User: How can a nanobody grip a site where greasy side chains lie among charged and polar ones, which are costly to strip of water? The target is a bacterial YCII-related domain-containing protein.

Target: MKKYIFITPEGNTTAPNGDEVENMQVIGIVEEVADENEALKKLLLENDWIFDTEFNIAEFICHEII

Starting nanobody: QVQLVESGGGVVQPGRSLRLSCAASGFTFRLRPMGWYRQAPGKQRELVASISPFEIFINYADSVKGRFTISRDNSKNTMYLQMNSLKPEDTAVYYCARSKRNARLTSEEFGYWGQGTQVTVSS

Modelled complex:
Amino acid sequence: MKKYIFITPEGNTTAPNGDEVENMQVIGIVEEVADENEALKKLLLENDWIFDTEFNIAEFICHEII
Amino acid sequence: QVQLVESGGGVVQPGRSLRLSCAASGFTFRLRPMGWYRQAPGKQRELVASISPFEIFINYADSVKGRFTISRDNSKNTMYLQMNSLKPEDTAVYYCARSKRNARLTSEEFGYWGQGTQVTVSS
């Protein structure tokens, strides 16, 4: 069983000079899953708020972690 | 490019059934919320049903609950609408749609559309 982190490049923050910059945001971490597909399913089940956002689920980046 | 192609419409008598299909291409189908909309002549387009990735959330318009069933088959990149107990008020052009947002689609949240398939329910 494996552990995964999901991040998104969607979202901006304002730098001190006033420019908008893209900022990687952590969506969540899921544990005790067999692979990335099950990880994404579990993420969505445990994090219902994602469905109320403008985040595009297809843009989520998934990394296995220890 | 995104392509959505509806099929399965036709003319049927009240109380009968139809199954609509939506063949999708040009995007990662399994990761996109999808929906069916319909538009009757002289009326605003309305959301009929929507389905999230992994079928976590499935929503129906009140007017079709218990009669219509939305589903998806990721191996065929195809979404379906099983329409049972059809009524004359179900007469409309039915559109397959991919949302720009997540699975909680409303009638005001449009993305990409198919050309539509006509469903006519009359005696």

Expert: All structures and binding effects here are computed, not measured. Numbering runs sequentially along each chain, without an antibody scheme, and residues are the binder's unless assigned to the target.

User: I'm considering ordering p.Phe57Met with p.Arg101Leu. Does this mutant bind better or worse than the start?

Expert: Neither; predicted binding is about the same, so the start remains the running best. In CDR2, Met57 rests against target Phe51 as phenylalanine does. In CDR3, either residue at 101 only grazes target Glu54.

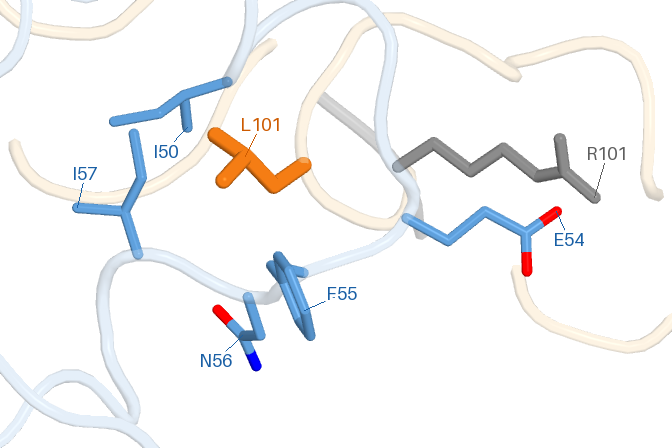
Substitution p.Arg101Leu near target Glu54 and Asn56, with the old side chain gray, the new orange and target residues blue. In every panel, a dashed line is a polar contact in that particular model; the description keeps to bonds found in a majority of the models.

User: Is p.Ser52Val with p.Ala103Tyr bad news for binding?

Expert: Neither good nor bad, as predicted, and neither is kept. Beforehand, Ser52 in CDR2 brushes target Phe51 and Ala103 in CDR3 lies against it. The mutant cannot be placed reliably, leaving the tie unexplained.

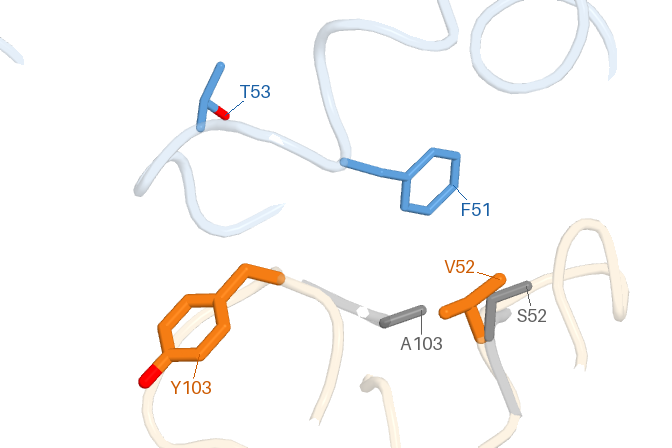
Substitutions p.Ser52Val and p.Ala103Tyr, overlaid on the earlier pose, near target Phe51 and Thr53.

User: Following p.Arg32Trp and p.Asn102Ala, how does binding compare?

Expert: It is predicted to be comparable, so the start stays. In CDR1, Trp32 leans on target Ala58, which arginine hardly reaches. Ala102 loses a hydrogen bond to the target's Phe55 backbone, while Arg101 gains one to its Glu54 backbone. These changes may cancel.

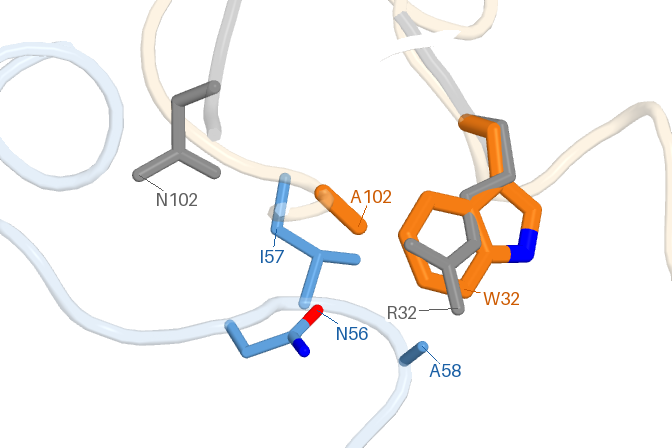
Substitutions p.Arg32Trp and p.Asn102Ala near target Asn56, Ile57 and Ala58, with the old binder overlaid on the new pose.

User: Summarise the consequence of p.Phe54Glu with p.Arg104Tyr.

Expert: Reduced predicted binding. Phe54 in CDR2 nestles against target Asn37, Leu40, Lys41 and Leu44, while Arg104 in CDR3 forms salt bridges with target Asp48 and Asp52. The mutant's pose is uncertain, but losing either hydrophobic bulk or charge pairing could hurt.

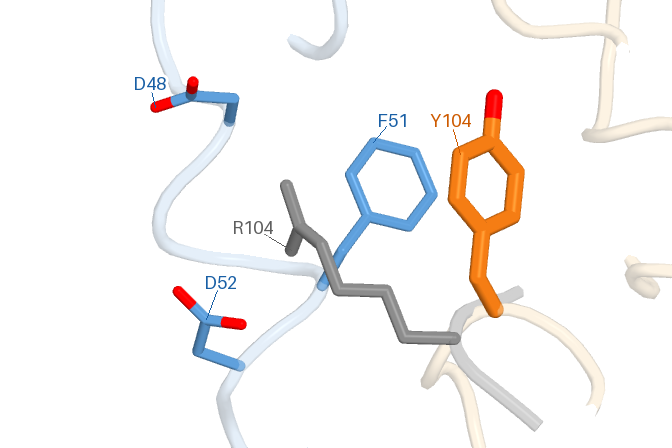
Substitution p.Arg104Tyr near target Asp48, Phe51 and Asp52.

User: Would p.Arg30Leu with p.Asn102Asp bind more weakly or more strongly?

Expert: More weakly, the prediction says. Leucine cannot reproduce the hydrogen bond from CDR1's Arg30 to target Asn37, and Asp102 brings negative charge toward an acidic surface. Without a dependable pose, both explanations are tentative.

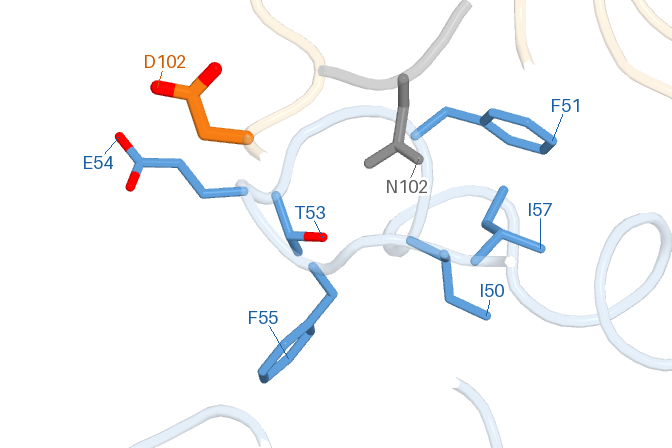
Substitution p.Asn102Asp, overlaid on the earlier pose, near target Glu54, Phe55 and Ile57.

User: Briefly: p.Phe57Arg and binding?

Expert: It greatly improves predicted binding and becomes the running best. Arg57 still lies against target Phe51 and adds salt bridges to target Asp48 and Asp52. Its long stem and charged tip probably suit a ring bordered by acids. Elsewhere, Pro53 meets target Ile57, Ala103 meets target Ile50, and Arg101's backbone hydrogen-bonds to target Asn56. Arg104 gives up target Phe51 and its salt bridge to target Asp52.

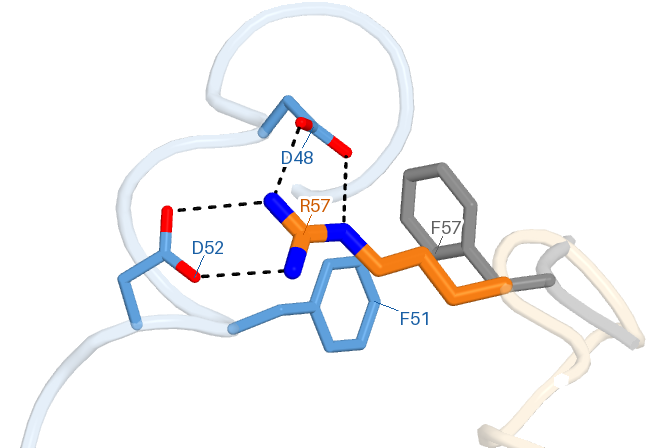
Substitution p.Phe57Arg near target Asp48, Phe51 and Asp52.

User: If I order p.Leu31Met with p.Glu109Thr, should I expect better or worse binding?

Expert: Expect worse. In CDR1, Met31 keeps target Ala58 and adds target Leu40, while Thr109 removes a CDR3 negative charge near target Glu54. Both look harmless, so the contacts don't explain the drop.

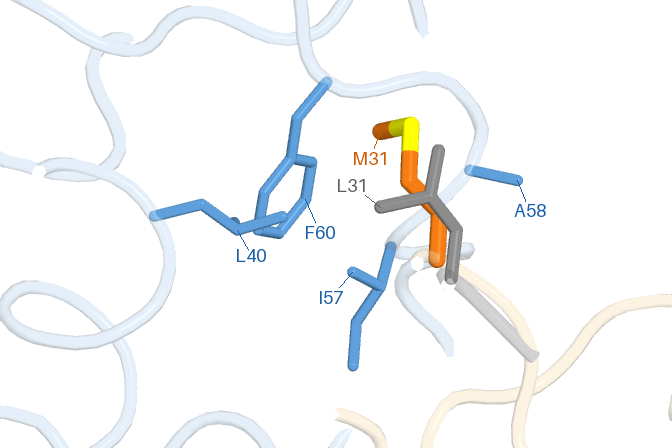
Substitution p.Leu31Met near target Leu40 and Ala58.

User: Is p.Arg30Leu with p.Ile56Met bad news?

Expert: Yes, predicted binding falls sharply, with no trustworthy pose. Leu30 again cannot supply the hydrogen bond to target Asn37. Flexible methionine may also fit poorly where CDR2's Ile56 covers target Leu44, Leu45 and Phe51.

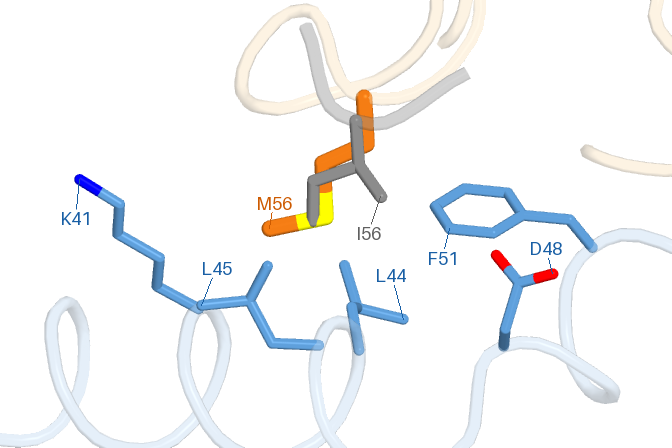
Substitution p.Ile56Met near target Leu44, Leu45 and Phe51.

User: How does p.Arg32Leu with p.Arg101Gly compare with the running best?

Expert: It is predicted to bind better, and both substitutions carry forward. Leu32, like arginine, only skims target Asn56, and Gly101 retains the backbone hydrogen bond to that residue. Both arginine side chains seem dispensable, though the contacts leave the gain unexplained.

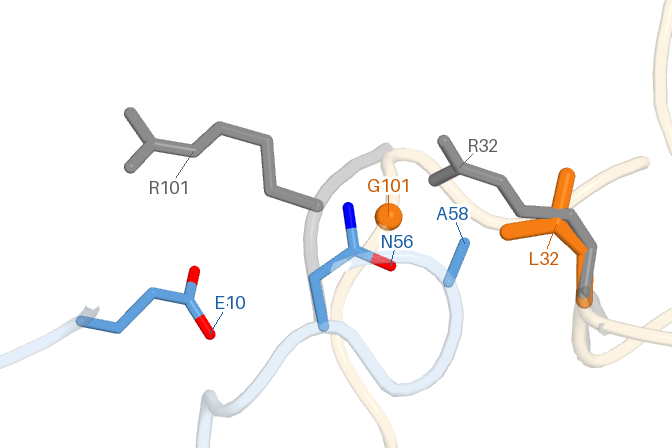
Substitutions p.Arg32Leu and p.Arg101Gly near target Glu10, Asn56 and Ala58.

User: Summarise the effect of p.Asn102Ala with p.Arg104Ile.

Expert: Greatly reduced computed binding. In the running best, Arg104 now pairs with target Glu54 and hydrogen-bonds to the target's Asp52 backbone; isoleucine's side chain can do neither. Ala102 and Ile104 form backbone bonds to target Phe55 and Phe51 respectively, but Gly101 loses its bond to target Asn56. The missing arginine is a plausible cause, though not isolated.

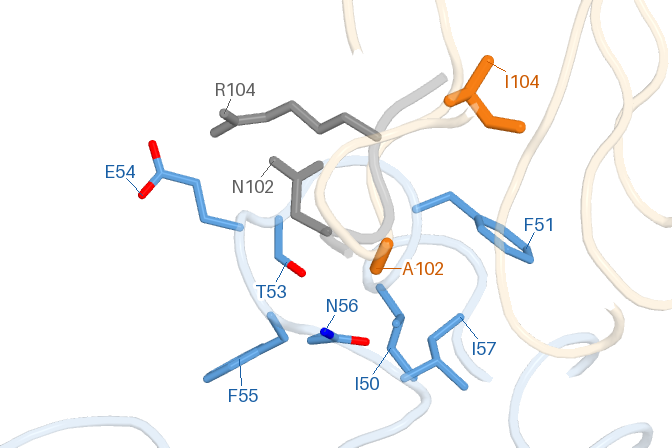
Substitutions p.Asn102Ala and p.Arg104Ile near target Phe51, Glu54 and Phe55.

User: Would p.Ile56Leu make binding weaker or stronger?

Expert: Probably neither; the predictions are roughly equal, and Ile56 stays. Both isomers cover target Leu44, Leu45 and Phe51, suggesting that this greasy patch accepts either branching pattern.

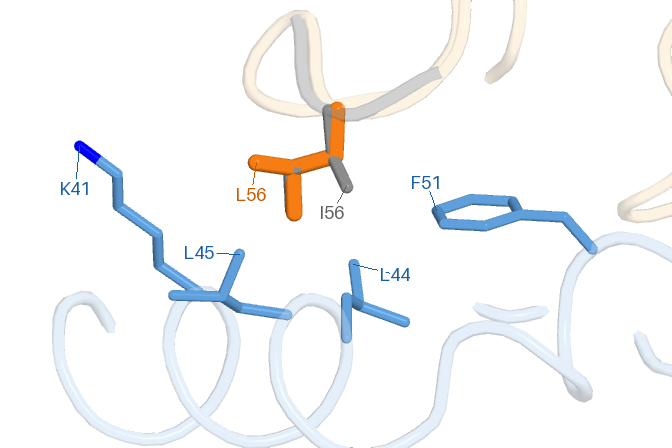
Substitution p.Ile56Leu near target Leu44, Leu45 and Phe51.

User: Briefly: p.Gly101Asp with p.Asn102Tyr?

Expert: The pair impairs predicted binding. Asp101 touches target Asn56 without glycine's backbone hydrogen bond, while Tyr102 takes over asparagine's contact with target Glu54. Arg104 gains a backbone bond to target Thr53, but Glu109 approaches target Glu54, so repulsion may contribute.

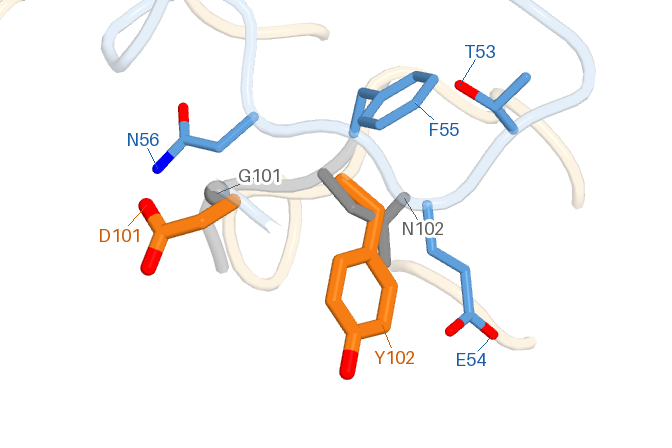
Substitutions p.Gly101Asp and p.Asn102Tyr near target Glu54 and Asn56.

User: Before I order p.Phe54Gln with p.Arg57Tyr, does it bind better or worse?

Expert: Far worse in the prediction, and its placement is unresolved. Glutamine presumably covers target Leu40 and Leu44 less well than phenylalanine, and tyrosine cannot replace the salt bridges to target Asp48 and Asp52.

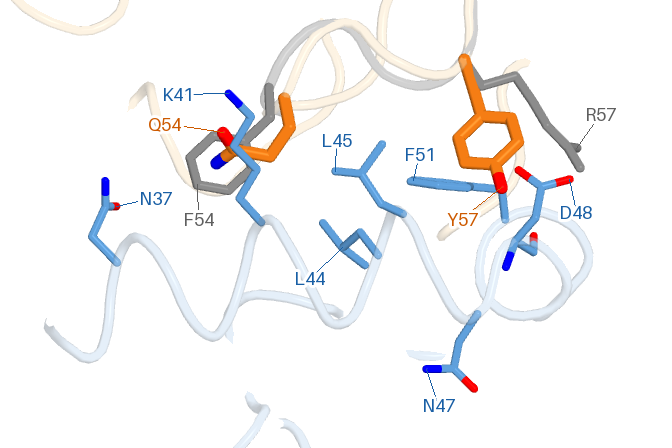
Substitutions p.Phe54Gln and p.Arg57Tyr, overlaid on the earlier pose, near target Leu44, Asp48 and Phe51.

User: Is p.Phe54Asp with p.Arg104Thr bad news?

Expert: Yes, a large loss is predicted, and no reliable pose emerges. Aspartate would put charge where the ring meets the target's leucines, while threonine cannot form the salt bridge to target Glu54. Either could be responsible.

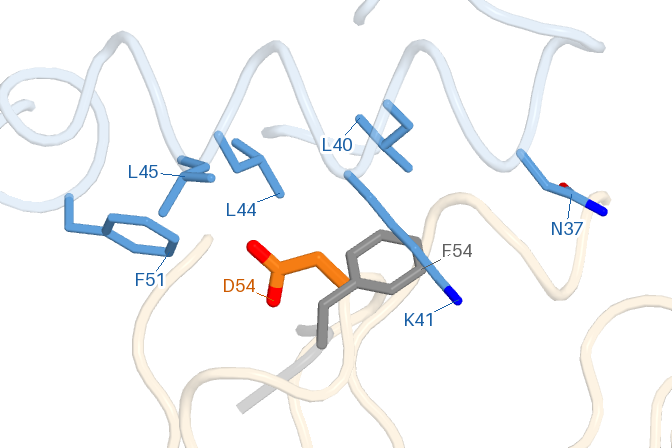
Substitution p.Phe54Asp near target Asn37, Leu40, Lys41 and Leu44.

User: Following p.Leu32Tyr and p.Asn102Gly, how does the binder compare?

Expert: Its modelled binding is better, and both join the running best. Tyr32 settles against target Ala58. Gly102 only brushes target Glu54, where asparagine rests, while Ala103 and Arg104 gain backbone hydrogen bonds with target Thr53. Glycine may let the backbones align, though the substitutions cannot be separated. The gain comes despite Gly101 losing its bond to target Asn56 and Glu109 nearing target Glu54.

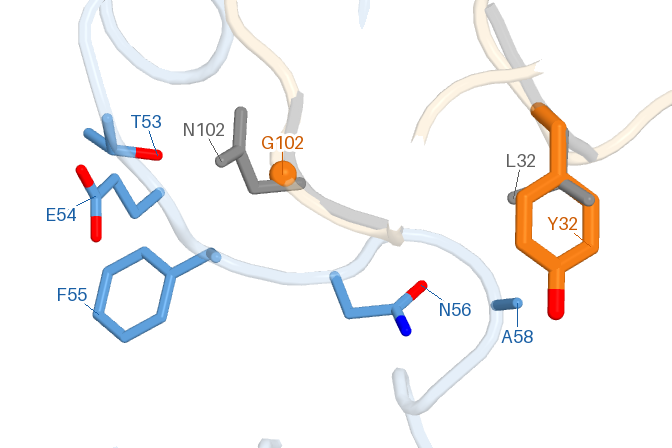
Substitutions p.Leu32Tyr and p.Asn102Gly near target Thr53, Glu54 and Ala58.

User: Summarise the consequence of p.Leu31Ile.

Expert: Reduced binding is predicted. Both side chains contact target Ala58, but Ala103 and Arg104 lose their backbone bonds to target Thr53. Branching nearer the backbone may shift how the binder sits.

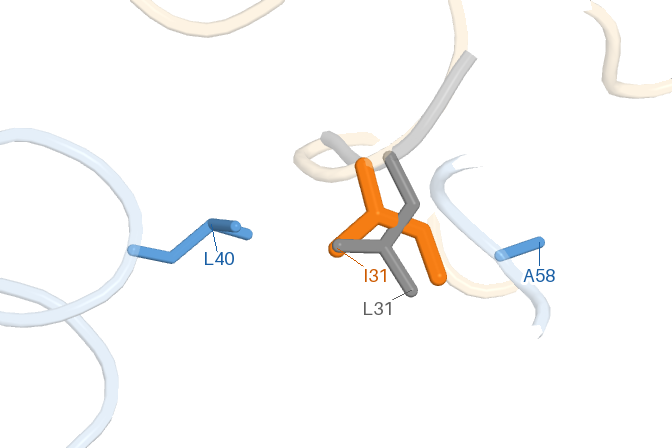
Substitution p.Leu31Ile near target Leu40 and Ala58.

User: Would p.Tyr32Val with p.Ile56His be weaker or stronger?

Expert: Much weaker, by prediction. Val32 loses tyrosine's contact with target Ala58. His56 still meets target Leu44, Leu45 and Phe51, but is probably too polar for them. Pro53 gains target Phe51, while Phe54 loses target Asn37.

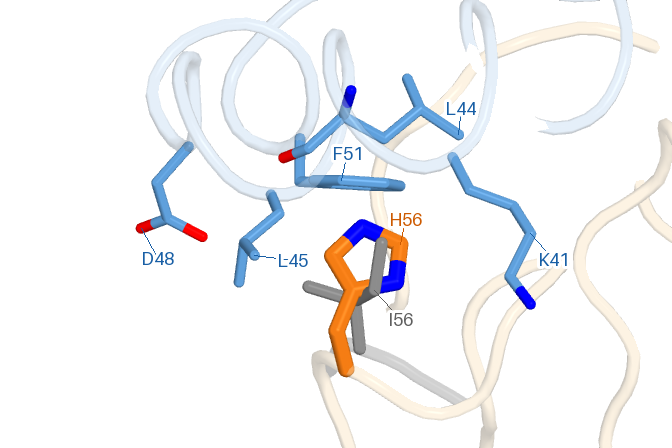
Substitution p.Ile56His near target Leu44, Leu45 and Phe51.

User: Which design ranks highest overall?

Expert: The one carrying p.Arg32Tyr, p.Phe57Arg, p.Arg101Gly and p.Asn102Gly. It is predicted to bind far better than the start, with a confidently modelled interface.

Sequence: QVQLVESGGGVVQPGRSLRLSCAASGFTFRLYPMGWYRQAPGKQRELVASISPFEIRINYADSVKGRFTISRDNSKNTMYLQMNSLKPEDTAVYYCARSKGGARLTSEEFGYWGQGTQVTVSS

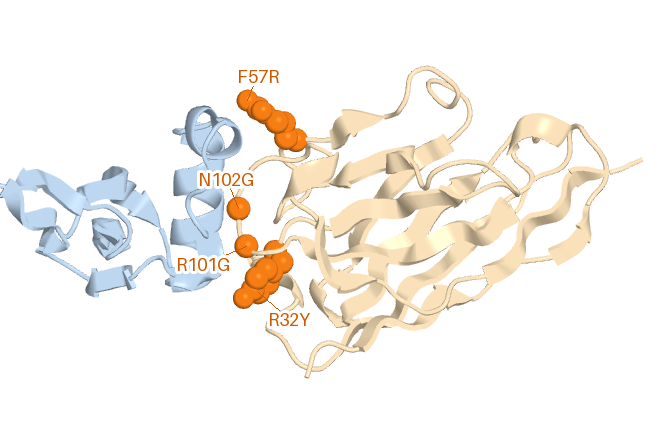
The final complex, with the target pale blue, the binder pale orange and side chains differing from the start as orange spheres.

User: What does this target want from a binder?

Expert: The predictions favor a hydrophobic centre with positive charge alongside. Phe54 and either isoleucine or leucine at 56 cover the target's helical leucines. Arg57, the clearest individual gain, spans target Phe51 and its neighbouring acids, while Arg104 pairs with target Glu54. Glycines at 101 and 102 accompany a CDR3 that bonds backbone to backbone with the target's loop through Ala103 and Arg104. In CDR1, the favored set is Arg30 for hydrogen bonding to target Asn37, with Leu31 and aromatic Tyr32 against target Ala58.

The predictions disfavor isoleucine at 31. On the less direct evidence of paired substitutions, they also disfavor polar residues at 54 or 56, aspartate at 101 or 102, and losing arginine at 30 or 104.